The target was a PTS sugar transporter from Bacillaceae, possibly a single domain of it.

Target sequence: MRSKKTLIHAAVDINQTANQFKSSIVLVMDNKVVDAKSMLGLSNSVLTSDFFRLEIYGEDAEEAKKAMRDVFLSNGLPVEISNK

Starting minibinder sequence: SKEEIELRKRAEKALKKLERLKKKYGGELREFLEGIEYWILFVVSSSEEERERMPMEEFNLVLDLIIKYTDDKTVKKLIKIKDGDPEELKKLLQ

Folding the sequences together gives this model.
């Protein structure tokens, strides 16, 4: 069962998934942009936000979008993936 | 390889310290410590090829933070990271 107290585990899963792809994968929030391939930045964002918007760019972006949506869903985190 | 052996030594040292800290602290901090343990175990169980795509610089900084400092100083820094202190995150990532 996933709960708020397992958010750092979710951050690890998300980070590992992001690092499988060559595409740029960033989390965009109100006042900051965080690289999903950076574990420290990601852990801070996951611990302090309930909503995530991803921007993904690169030659393998479509595969990355699917994988990122899946890892957020499997960790019970809502996500919006924008642009192409 | 010698880098693999060194990584495992540092990871074992960090895990031992984290186990000690988990006995001393509870609540959200204990959960954060358990997540860091998960991260360390995940990295150590990964192949060298997989690690080439991991944030190993950040991982090694966190290991050093756990190993290099006293228990109290380690905990104070981890609390600031857990709470999203932008000053502490910048200092660590520099």
């Amino acid at each position: 069962m996933r709960s708020k107290k397992t958010l750092i585990h979710a951050a690890v899963d998300i980070n590992q998934t992001a690092n499988q792809f060559k595409s740029s994968i960033v989390l965009v929030m109100d006042n900051k942009v965080v690289d999903a391939k950076s574990m420290l930045g990601l852990s801070n964002s996951v611990l302090t936000s309930d909503f995530f918007r991803l921007e993904i760019y690169g030659e393998d972006a479509e595969e990355a979008k699917k994988a990122m949506r899946d890892v957020f869903l499997s960790n019970g985190l809502p996500v919006e993936i924008s642009n192409k | 390889s010698k880098e693999e052996i060194e990584l495992r030594k540092r990871a074992e040292k960090a895990l031992k310290k984290l186990e000690r800290l988990k006995k001393k602290y509870g609540g959200e901090l204990r959960e954060f410590l358990e997540g860091i343990e998960y991260w360390i175990l995940f990295v150590v169980s990964s192949s060298e090829e997989e690690r080439e795509r991991m944030p190993m610089e950040e991982f090694n900084l966190v290991l050093d933070l756990i190993i290099k400092y006293t228990d109290d100083k380690t905990v104070k820094k981890l609390i600031k990271i857990k709470d999203g202190d932008p000053e502490e995150l910048k200092k660590l990532l520099q």

All structures and binding outcomes here were computed predictions, and none was measured in an assay.

## Variant 1

The swap p.Tyr38Lys replaced a helix 2 tyrosine that lay against target His9 and Val12 and hydrogen-bonded to Asp13. Once it was in the sequence, predicted affinity was higher, and this variant became the incumbent, the base for further swaps. The lysine hydrogen-bonded to target His9 and still touched Val12. The pose shifted, bringing binder Trp39, Phe42 and Arg53 against target Leu40, Asn19 and Lys22, respectively, so the gain may have come from better overall seating.

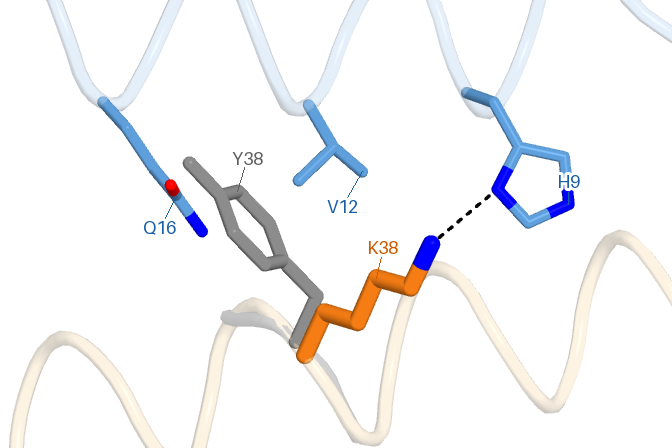
The p.Tyr38Lys site, old binder overlaid on the new pose, with the old side chain gray, the new one orange, and target His9, Val12 and Gln16 blue. In every panel, a dashed line is a polar contact in that particular model; the description keeps to bonds found in a majority of the models.

## Variant 2

This variant combined p.Trp39Leu, p.Glu58Phe and p.Lys77Phe. Binder Trp39 had touched target Met39 and Leu40, while binder Glu58 had hydrogen-bonded to their backbone and to target Ser38. Binder Lys77 had no consistent partner. The model said the trio greatly weakened the interface, and the incumbent stayed. No reliable pose emerged. Losing the glutamate's hydrogen bonds was a plausible cause, though no swap was isolated.

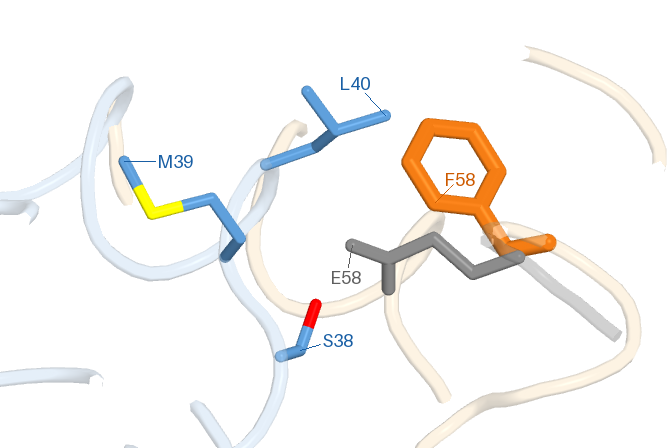
The p.Glu58Phe swap, overlaid on the earlier pose beside target Ser38, Met39 and Leu40.

## Variant 3

In helix 2, p.Glu31Met removed a glutamate resting against target Lys5. Per the run, it appeared to compromise predicted binding severely, and it was dropped. The binder could not be placed with confidence. An acid may have suited the nearby lysine, but that contact hardly explained so large a loss.

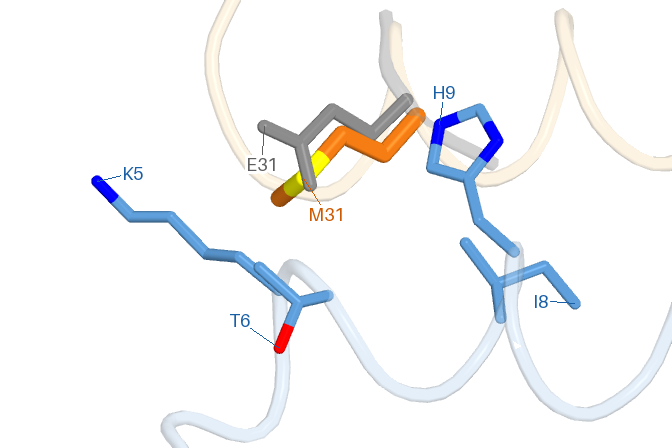
The p.Glu31Met swap, overlaid on the earlier pose near target Lys5, Ile8 and His9.

## Variant 4

The swap p.Glu28Ile changed a helix 2 residue with no stable target contact. With it in place, expected affinity was lower, so the incumbent held. The isoleucine reached target Lys4 and binder Val62 met target Leu40, but binder Lys38 lost its hydrogen bond to target His9. That loss, or removing an acid near target lysines, may have outweighed the added packing.

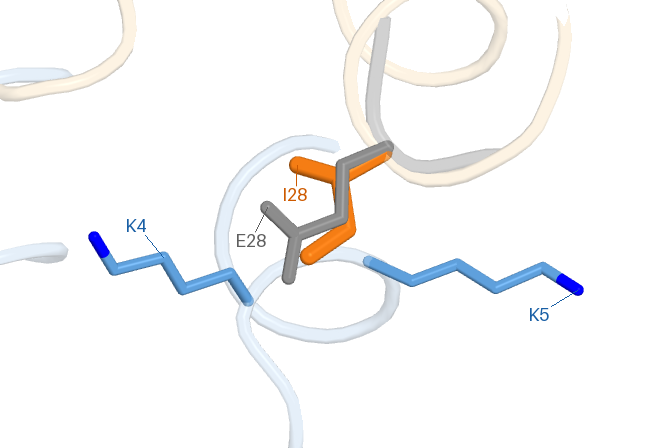
The p.Glu28Ile site with target Lys4 and Lys5.

## Variant 5

In helix 4, p.Glu58Arg reversed the charge of the residue bonded to target Ser38 and the backbone of Met39 and Leu40. The model said this sharply weakened the interface, and it was discarded. No dependable pose remained. The carboxylate had probably capped exposed backbone NH groups at the start of a target helix, which arginine, itself a donor, could not do.

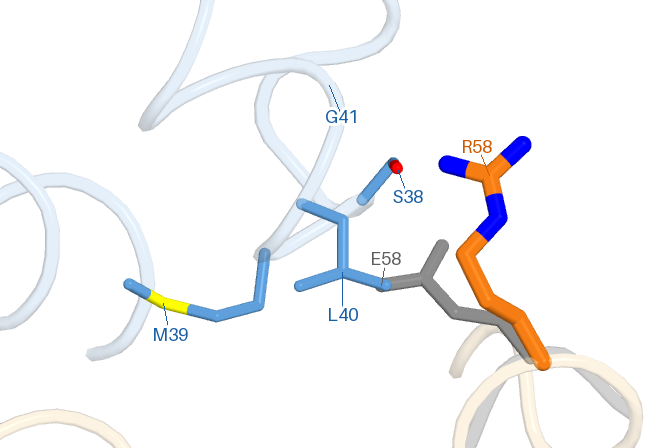
The p.Glu58Arg swap, overlaid on the earlier pose at target Ser38, Met39, Leu40 and Gly41.

## Variant 6

In helix 5, p.Lys82Phe replaced a lysine whose only contact was a backbone hydrogen bond to target Asn44. Per the run, it appeared to boost predicted binding greatly, and it joined the incumbent. The ring settled among target Ile8, Met39, Leu40 and Ser43, and its backbone bonded to Ser43. Covering this largely nonpolar patch probably drove the gain. Among other adjustments, binder Lys38 traded its bond to target His9 for a salt bridge with Asp13, and binder Val62 met target Leu40 as binder Trp39 and Leu89 left it.

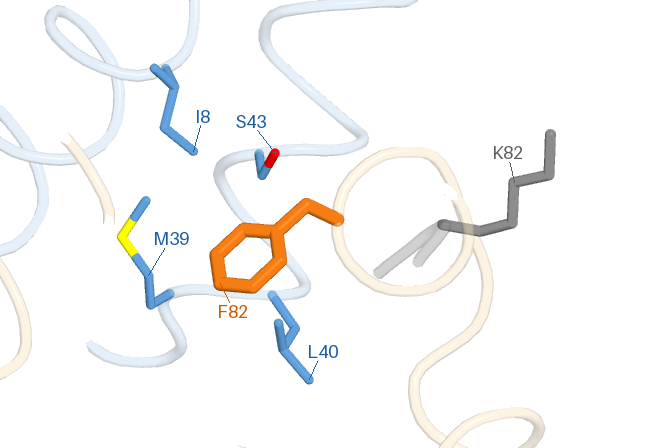
The p.Lys82Phe site, old binder overlaid on the new pose, with target Ile8, Met39, Leu40 and Ser43.

## Variant 7

The swap p.Ile81Val shortened a helix 5 side chain touching target Leu40. Once it was in, predicted affinity was essentially unchanged, and the incumbent stayed. Valine still reached that leucine, suggesting the extra carbon was dispensable. Binder Glu28 also gained a hydrogen bond to target Ser3.

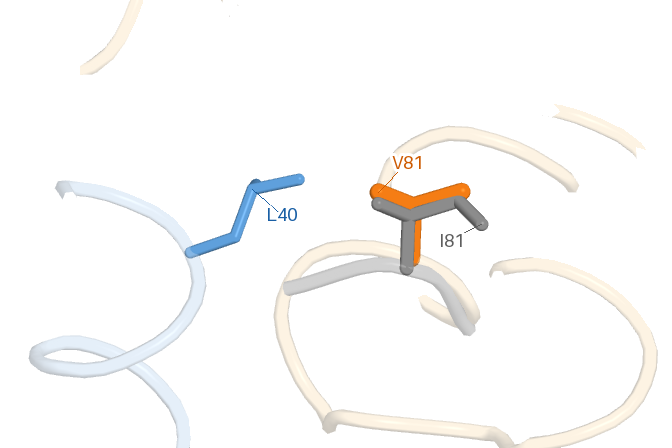
The p.Ile81Val site with target Leu40.

## Variant 8

The swap p.Phe82Val removed the ring lying on target Ile8, Met39, Leu40 and Ser43. The model said it weakened the interface, so phenylalanine stayed. Only the backbone bond to target Ser43 survived here; valine was apparently too short to reach the patch.

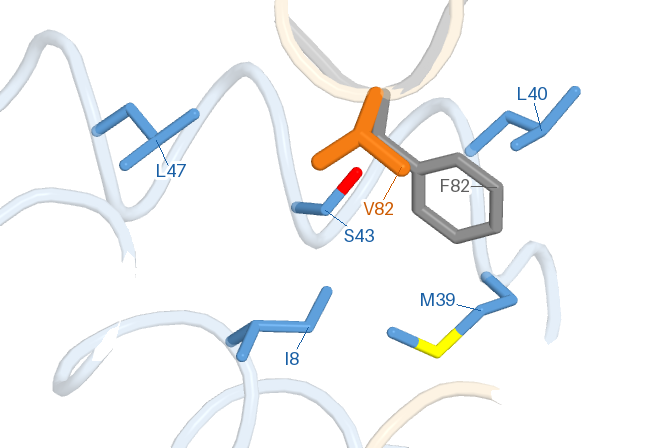
The p.Phe82Val site with target Ile8, Met39, Leu40, Ser43 and Leu47.

## Variant 9

Here p.Glu34Asn, p.Phe42Thr and p.Gly84Glu came together. Binder Phe42 had covered target Gln16 and Asn19, while binder Glu34 and Gly84 had grazed target His9 and Asn44, respectively. Per the run, the set appeared to compromise predicted binding badly, and it was dropped. The threonine kept only target Gln16, and the glancing contacts persisted. Binder Arg53 gained a bond to the target Asn19 backbone, and binder Leu89 regained target Leu40. Losing the ring or the loop glycine's flexibility could have mattered, but their effects were not separable.

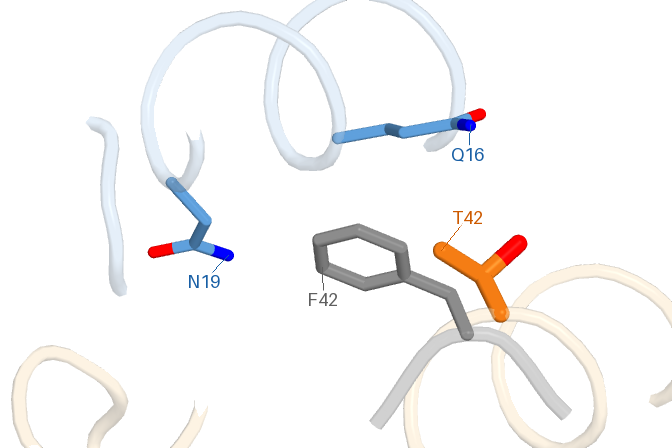
The p.Phe42Thr site with target Gln16 and Asn19.

## Variant 10

This variant carried p.Glu28Gln, p.Phe32Trp and p.Arg53Thr. Binder Glu28 had brushed target Arg2, binder Phe32 had touched target Ile8, and binder Arg53 had leaned on target Lys22, near the like-charged Lys37. With these swaps in, computed affinity was lower, and none was kept. Tryptophan retained target Ile8, the other new residues made only faint contacts, and binder Phe82 lost its packing against target Ser43. Crowding by the larger ring was one possible cause among several.

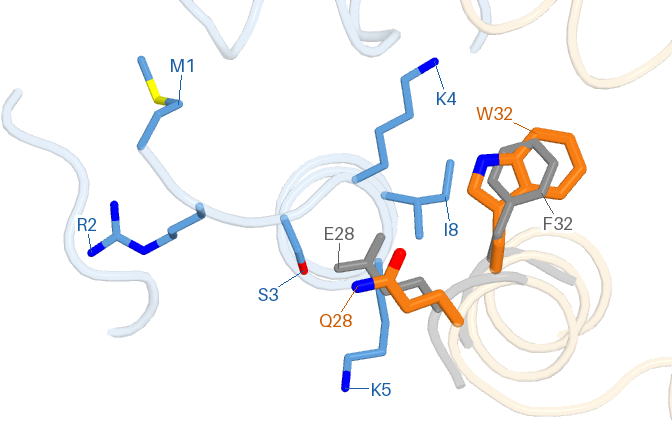
The p.Phe32Trp and p.Glu28Gln sites with target Arg2, Ser3, Lys5 and Ile8.

## Variant 11

In helix 4, p.Val62Thr altered a valine touching target Leu40. The model said it weakened the interface, and valine stayed. Threonine made no lasting target contact. Although similar in shape, it carried a hydroxyl that probably suited the leucine less than a methyl did.

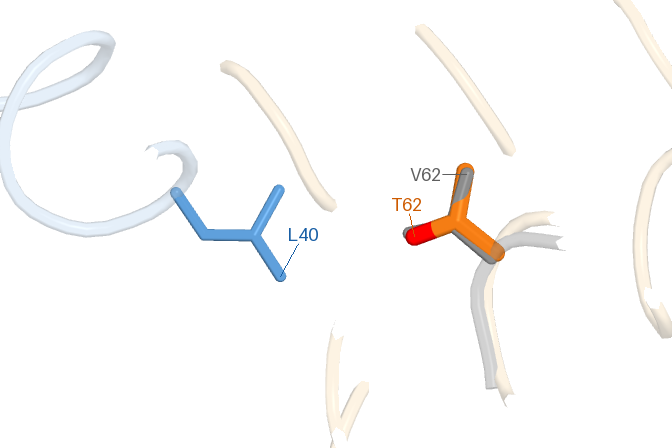
The p.Val62Thr site with target Leu40.

## Variant 12

The swap p.Phe32Asn replaced the helix 2 ring against target Ile8. Per the run, it appeared to compromise predicted binding severely, and it was discarded. Asparagine only skimmed target Asn44, the pose moved, and binder Phe82 lost its hold on target Ser43. The original ring had probably helped seat the neighboring interface too.

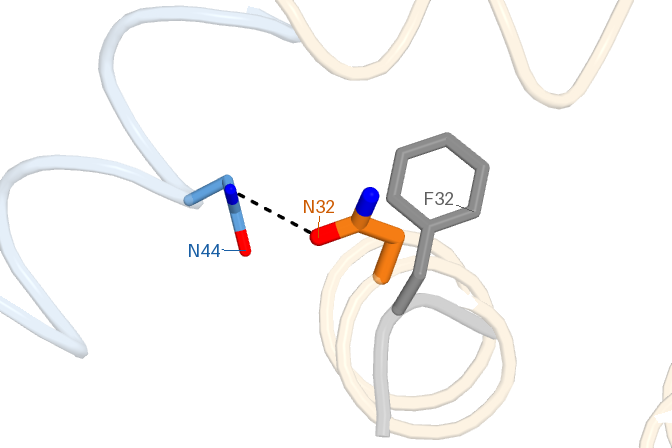
The p.Phe32Asn site, old binder overlaid on the new pose, with target Asn44.

## Variant 13

The swap p.Glu58Met removed the carboxylate bonded to target Ser38, Met39 and Leu40. Once it was in the sequence, predicted affinity was far lower, and the incumbent held. The binder's placement became uncertain. Since methionine roughly matched glutamate in length, hydrogen bonding and charge seemed to matter more than filling space.

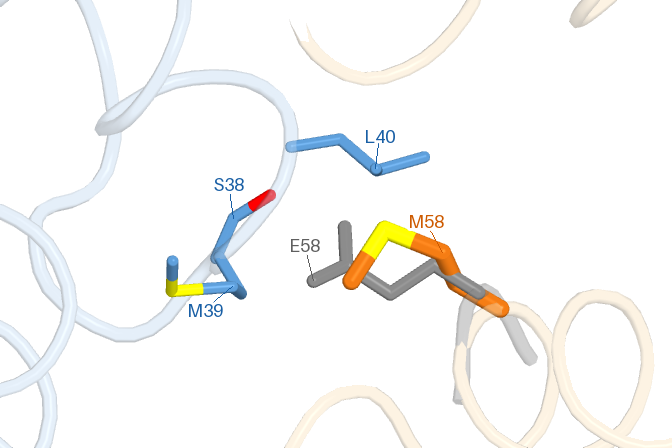
The p.Glu58Met site with target Ser38, Met39 and Leu40.

## Variant 14

With p.Phe82Gln, an amide replaced the ring covering target Ile8, Met39, Leu40 and Ser43. The model said this greatly weakened the interface, and it was dropped. Glutamine instead bonded to the target Lys4 backbone and touched Leu47, which apparently did not repay leaving the nonpolar patch.

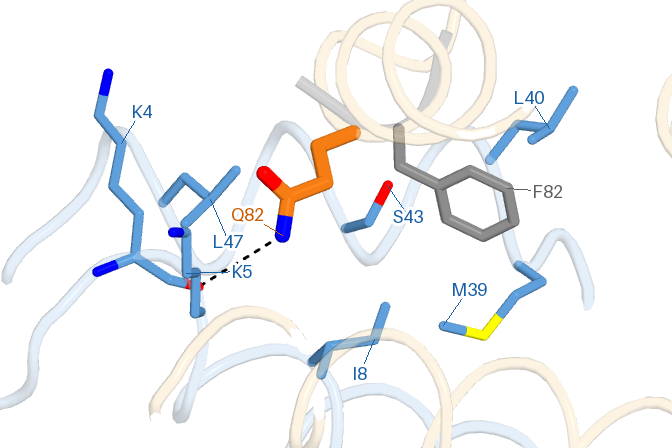
The p.Phe82Gln site with target Lys4, Ile8, Met39, Leu40, Ser43 and Leu47.

## Variant 15

This variant combined p.Glu28Lys, p.Glu31Asn and p.Arg53Tyr. Binder Glu28 had grazed target Arg2, binder Glu31 had touched target Lys5 and made a backbone bond to His9, and binder Arg53 had met target Lys22. Per the run, the combination appeared to compromise predicted binding heavily, and the incumbent stayed. No trustworthy pose was found. Removing acids beside the target's basic N-terminal stretch was a plausible but unisolated cause.

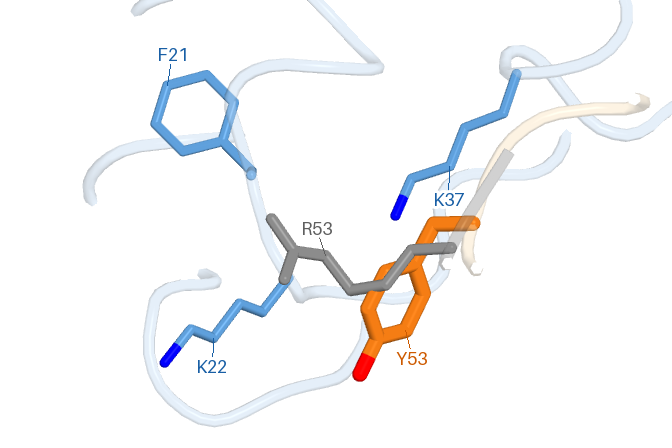
The p.Arg53Tyr swap, overlaid on the earlier pose near target Phe21, Lys22 and Lys37.

## Variant 16

The swap p.Phe32Tyr added a hydroxyl to the ring on target Ile8. With it in place, modelled affinity was lower, so phenylalanine remained. Tyrosine kept that contact, and binder Ile36, Trp39 and Gly84 gained contacts with target Ile8, Val12 and Asn44, respectively. These did not explain the decline, though partly burying a hydroxyl may have been costly.

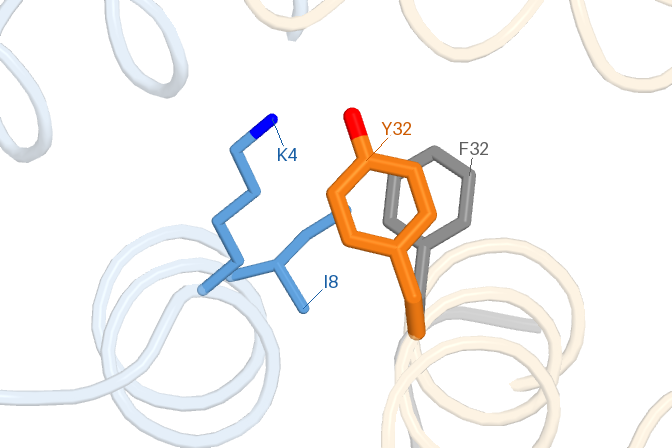
The p.Phe32Tyr site with target Lys4 and Ile8.

## Variant 17

With p.Phe82Leu, an aliphatic side chain replaced the ring spanning target Ile8, Met39, Leu40 and Ser43. The model said it weakened the interface, and it was set aside. Leucine held target Leu40 and Ser43 but missed Ile8 and Met39, and binder Val62 lost target Leu40. Hydrophobicity without the ring's reach seemed insufficient.

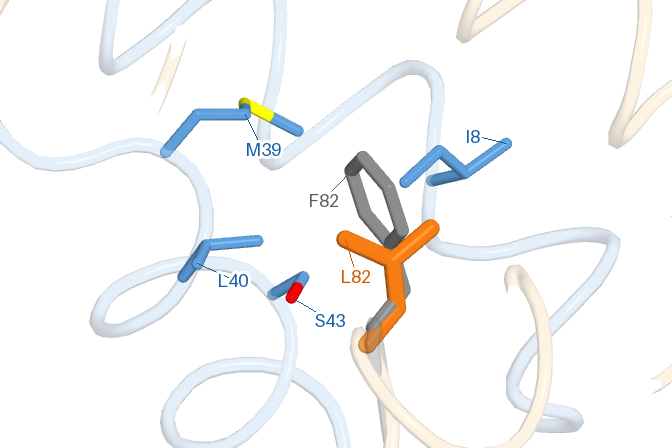
The p.Phe82Leu site with target Ile8, Met39, Leu40 and Ser43.

## Variant 18

Here p.Glu34Gln, p.Lys38Arg and p.Ile81Val came together. Binder Glu34 had brushed target His9, binder Lys38 had touched target Val12 and paired with Asp13, and binder Ile81 had met target Leu40. Per the run, the set appeared to boost predicted binding, and all three entered the incumbent. Arginine and valine preserved the earlier contacts, while target His9 gained packing from binder Gln34 and hydrogen bonds from binder Arg38 and Glu31. Since p.Ile81Val alone had been neutral, fuller engagement of the histidine was the likely reason, though neither helix 2 swap could be credited alone.

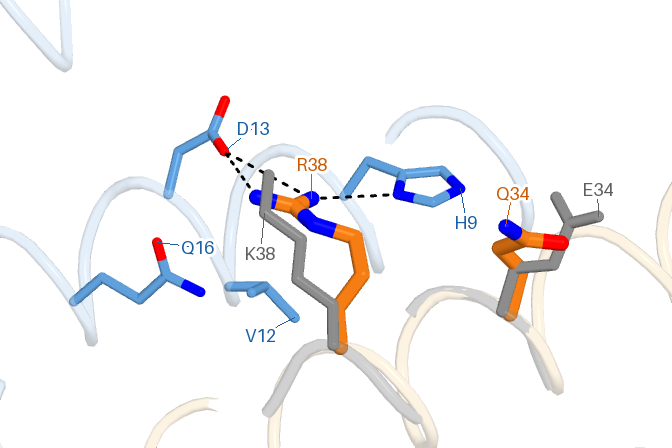
The p.Lys38Arg and p.Glu34Gln sites with target His9, Val12, Asp13 and Gln16.

## Variant 19

In helix 6, p.Leu92Phe enlarged a residue that only just reached target Leu40. Once it was in, predicted affinity was about the same, and the incumbent stayed. The ring found no consistent target partner, suggesting a peripheral position.

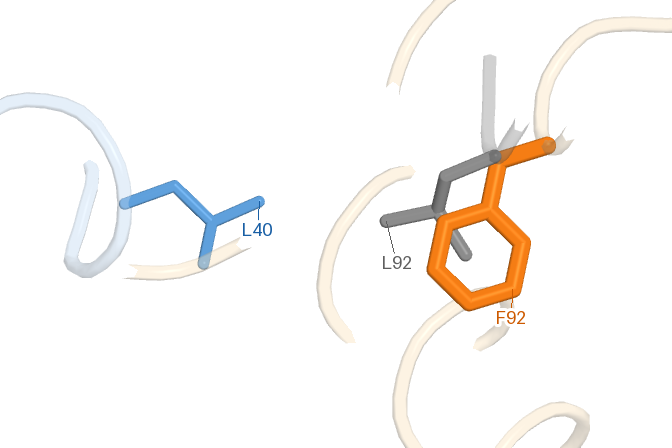
The p.Leu92Phe site with target Leu40.

## The resulting design

Variant 18 was the best overall, with a confidently modelled interface and far better predicted binding than the start. It differed from the start by p.Glu34Gln, p.Tyr38Arg, p.Ile81Val and p.Lys82Phe.

Final sequence: SKEEIELRKRAEKALKKLERLKKKYGGELREFLQGIERWILFVVSSSEEERERMPMEEFNLVLDLIIKYTDDKTVKKLIKVFDGDPEELKKLLQ

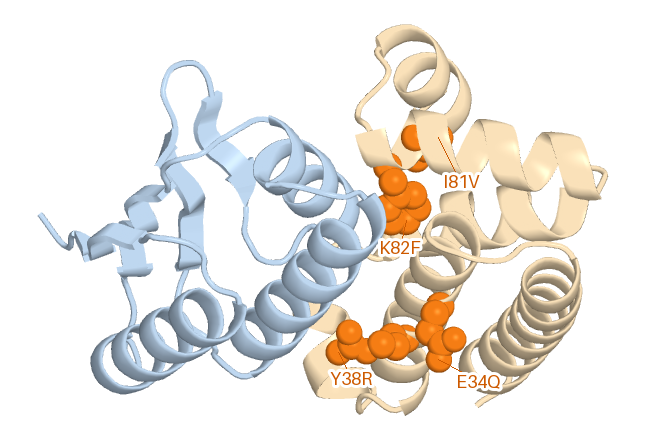
The whole final complex, target pale blue and binder pale orange, with side chains that differ from the start as orange spheres.

The predictions favored a polar anchor beside a hydrophobic cluster. The anchor was binder Glu58, bonded to target Ser38 and the backbone of Met39 and Leu40. In the cluster, binder Phe82 spanned target Ile8, Met39, Leu40 and Ser43, and binder Phe32 covered target Ile8. Target Leu40 was also served by aliphatic side chains, valine at binder position 62 and valine or isoleucine at 81.

Along binder helix 2, the predictions favored glutamate at 31 near target Lys5 and His9, and a long basic residue at 38 facing target His9, Val12 and Asp13, best as arginine accompanied by binder Gln34. Binder Trp39, Phe42 and Arg53 also lined the interface, but were changed only in combinations, leaving their individual worth uncertain.

The changes to avoid, by these predictions, were removing the binder's acids at 58, 31 or, less severely, 28; placing smaller or polar residues at 82; and adding polarity at 32 or 62.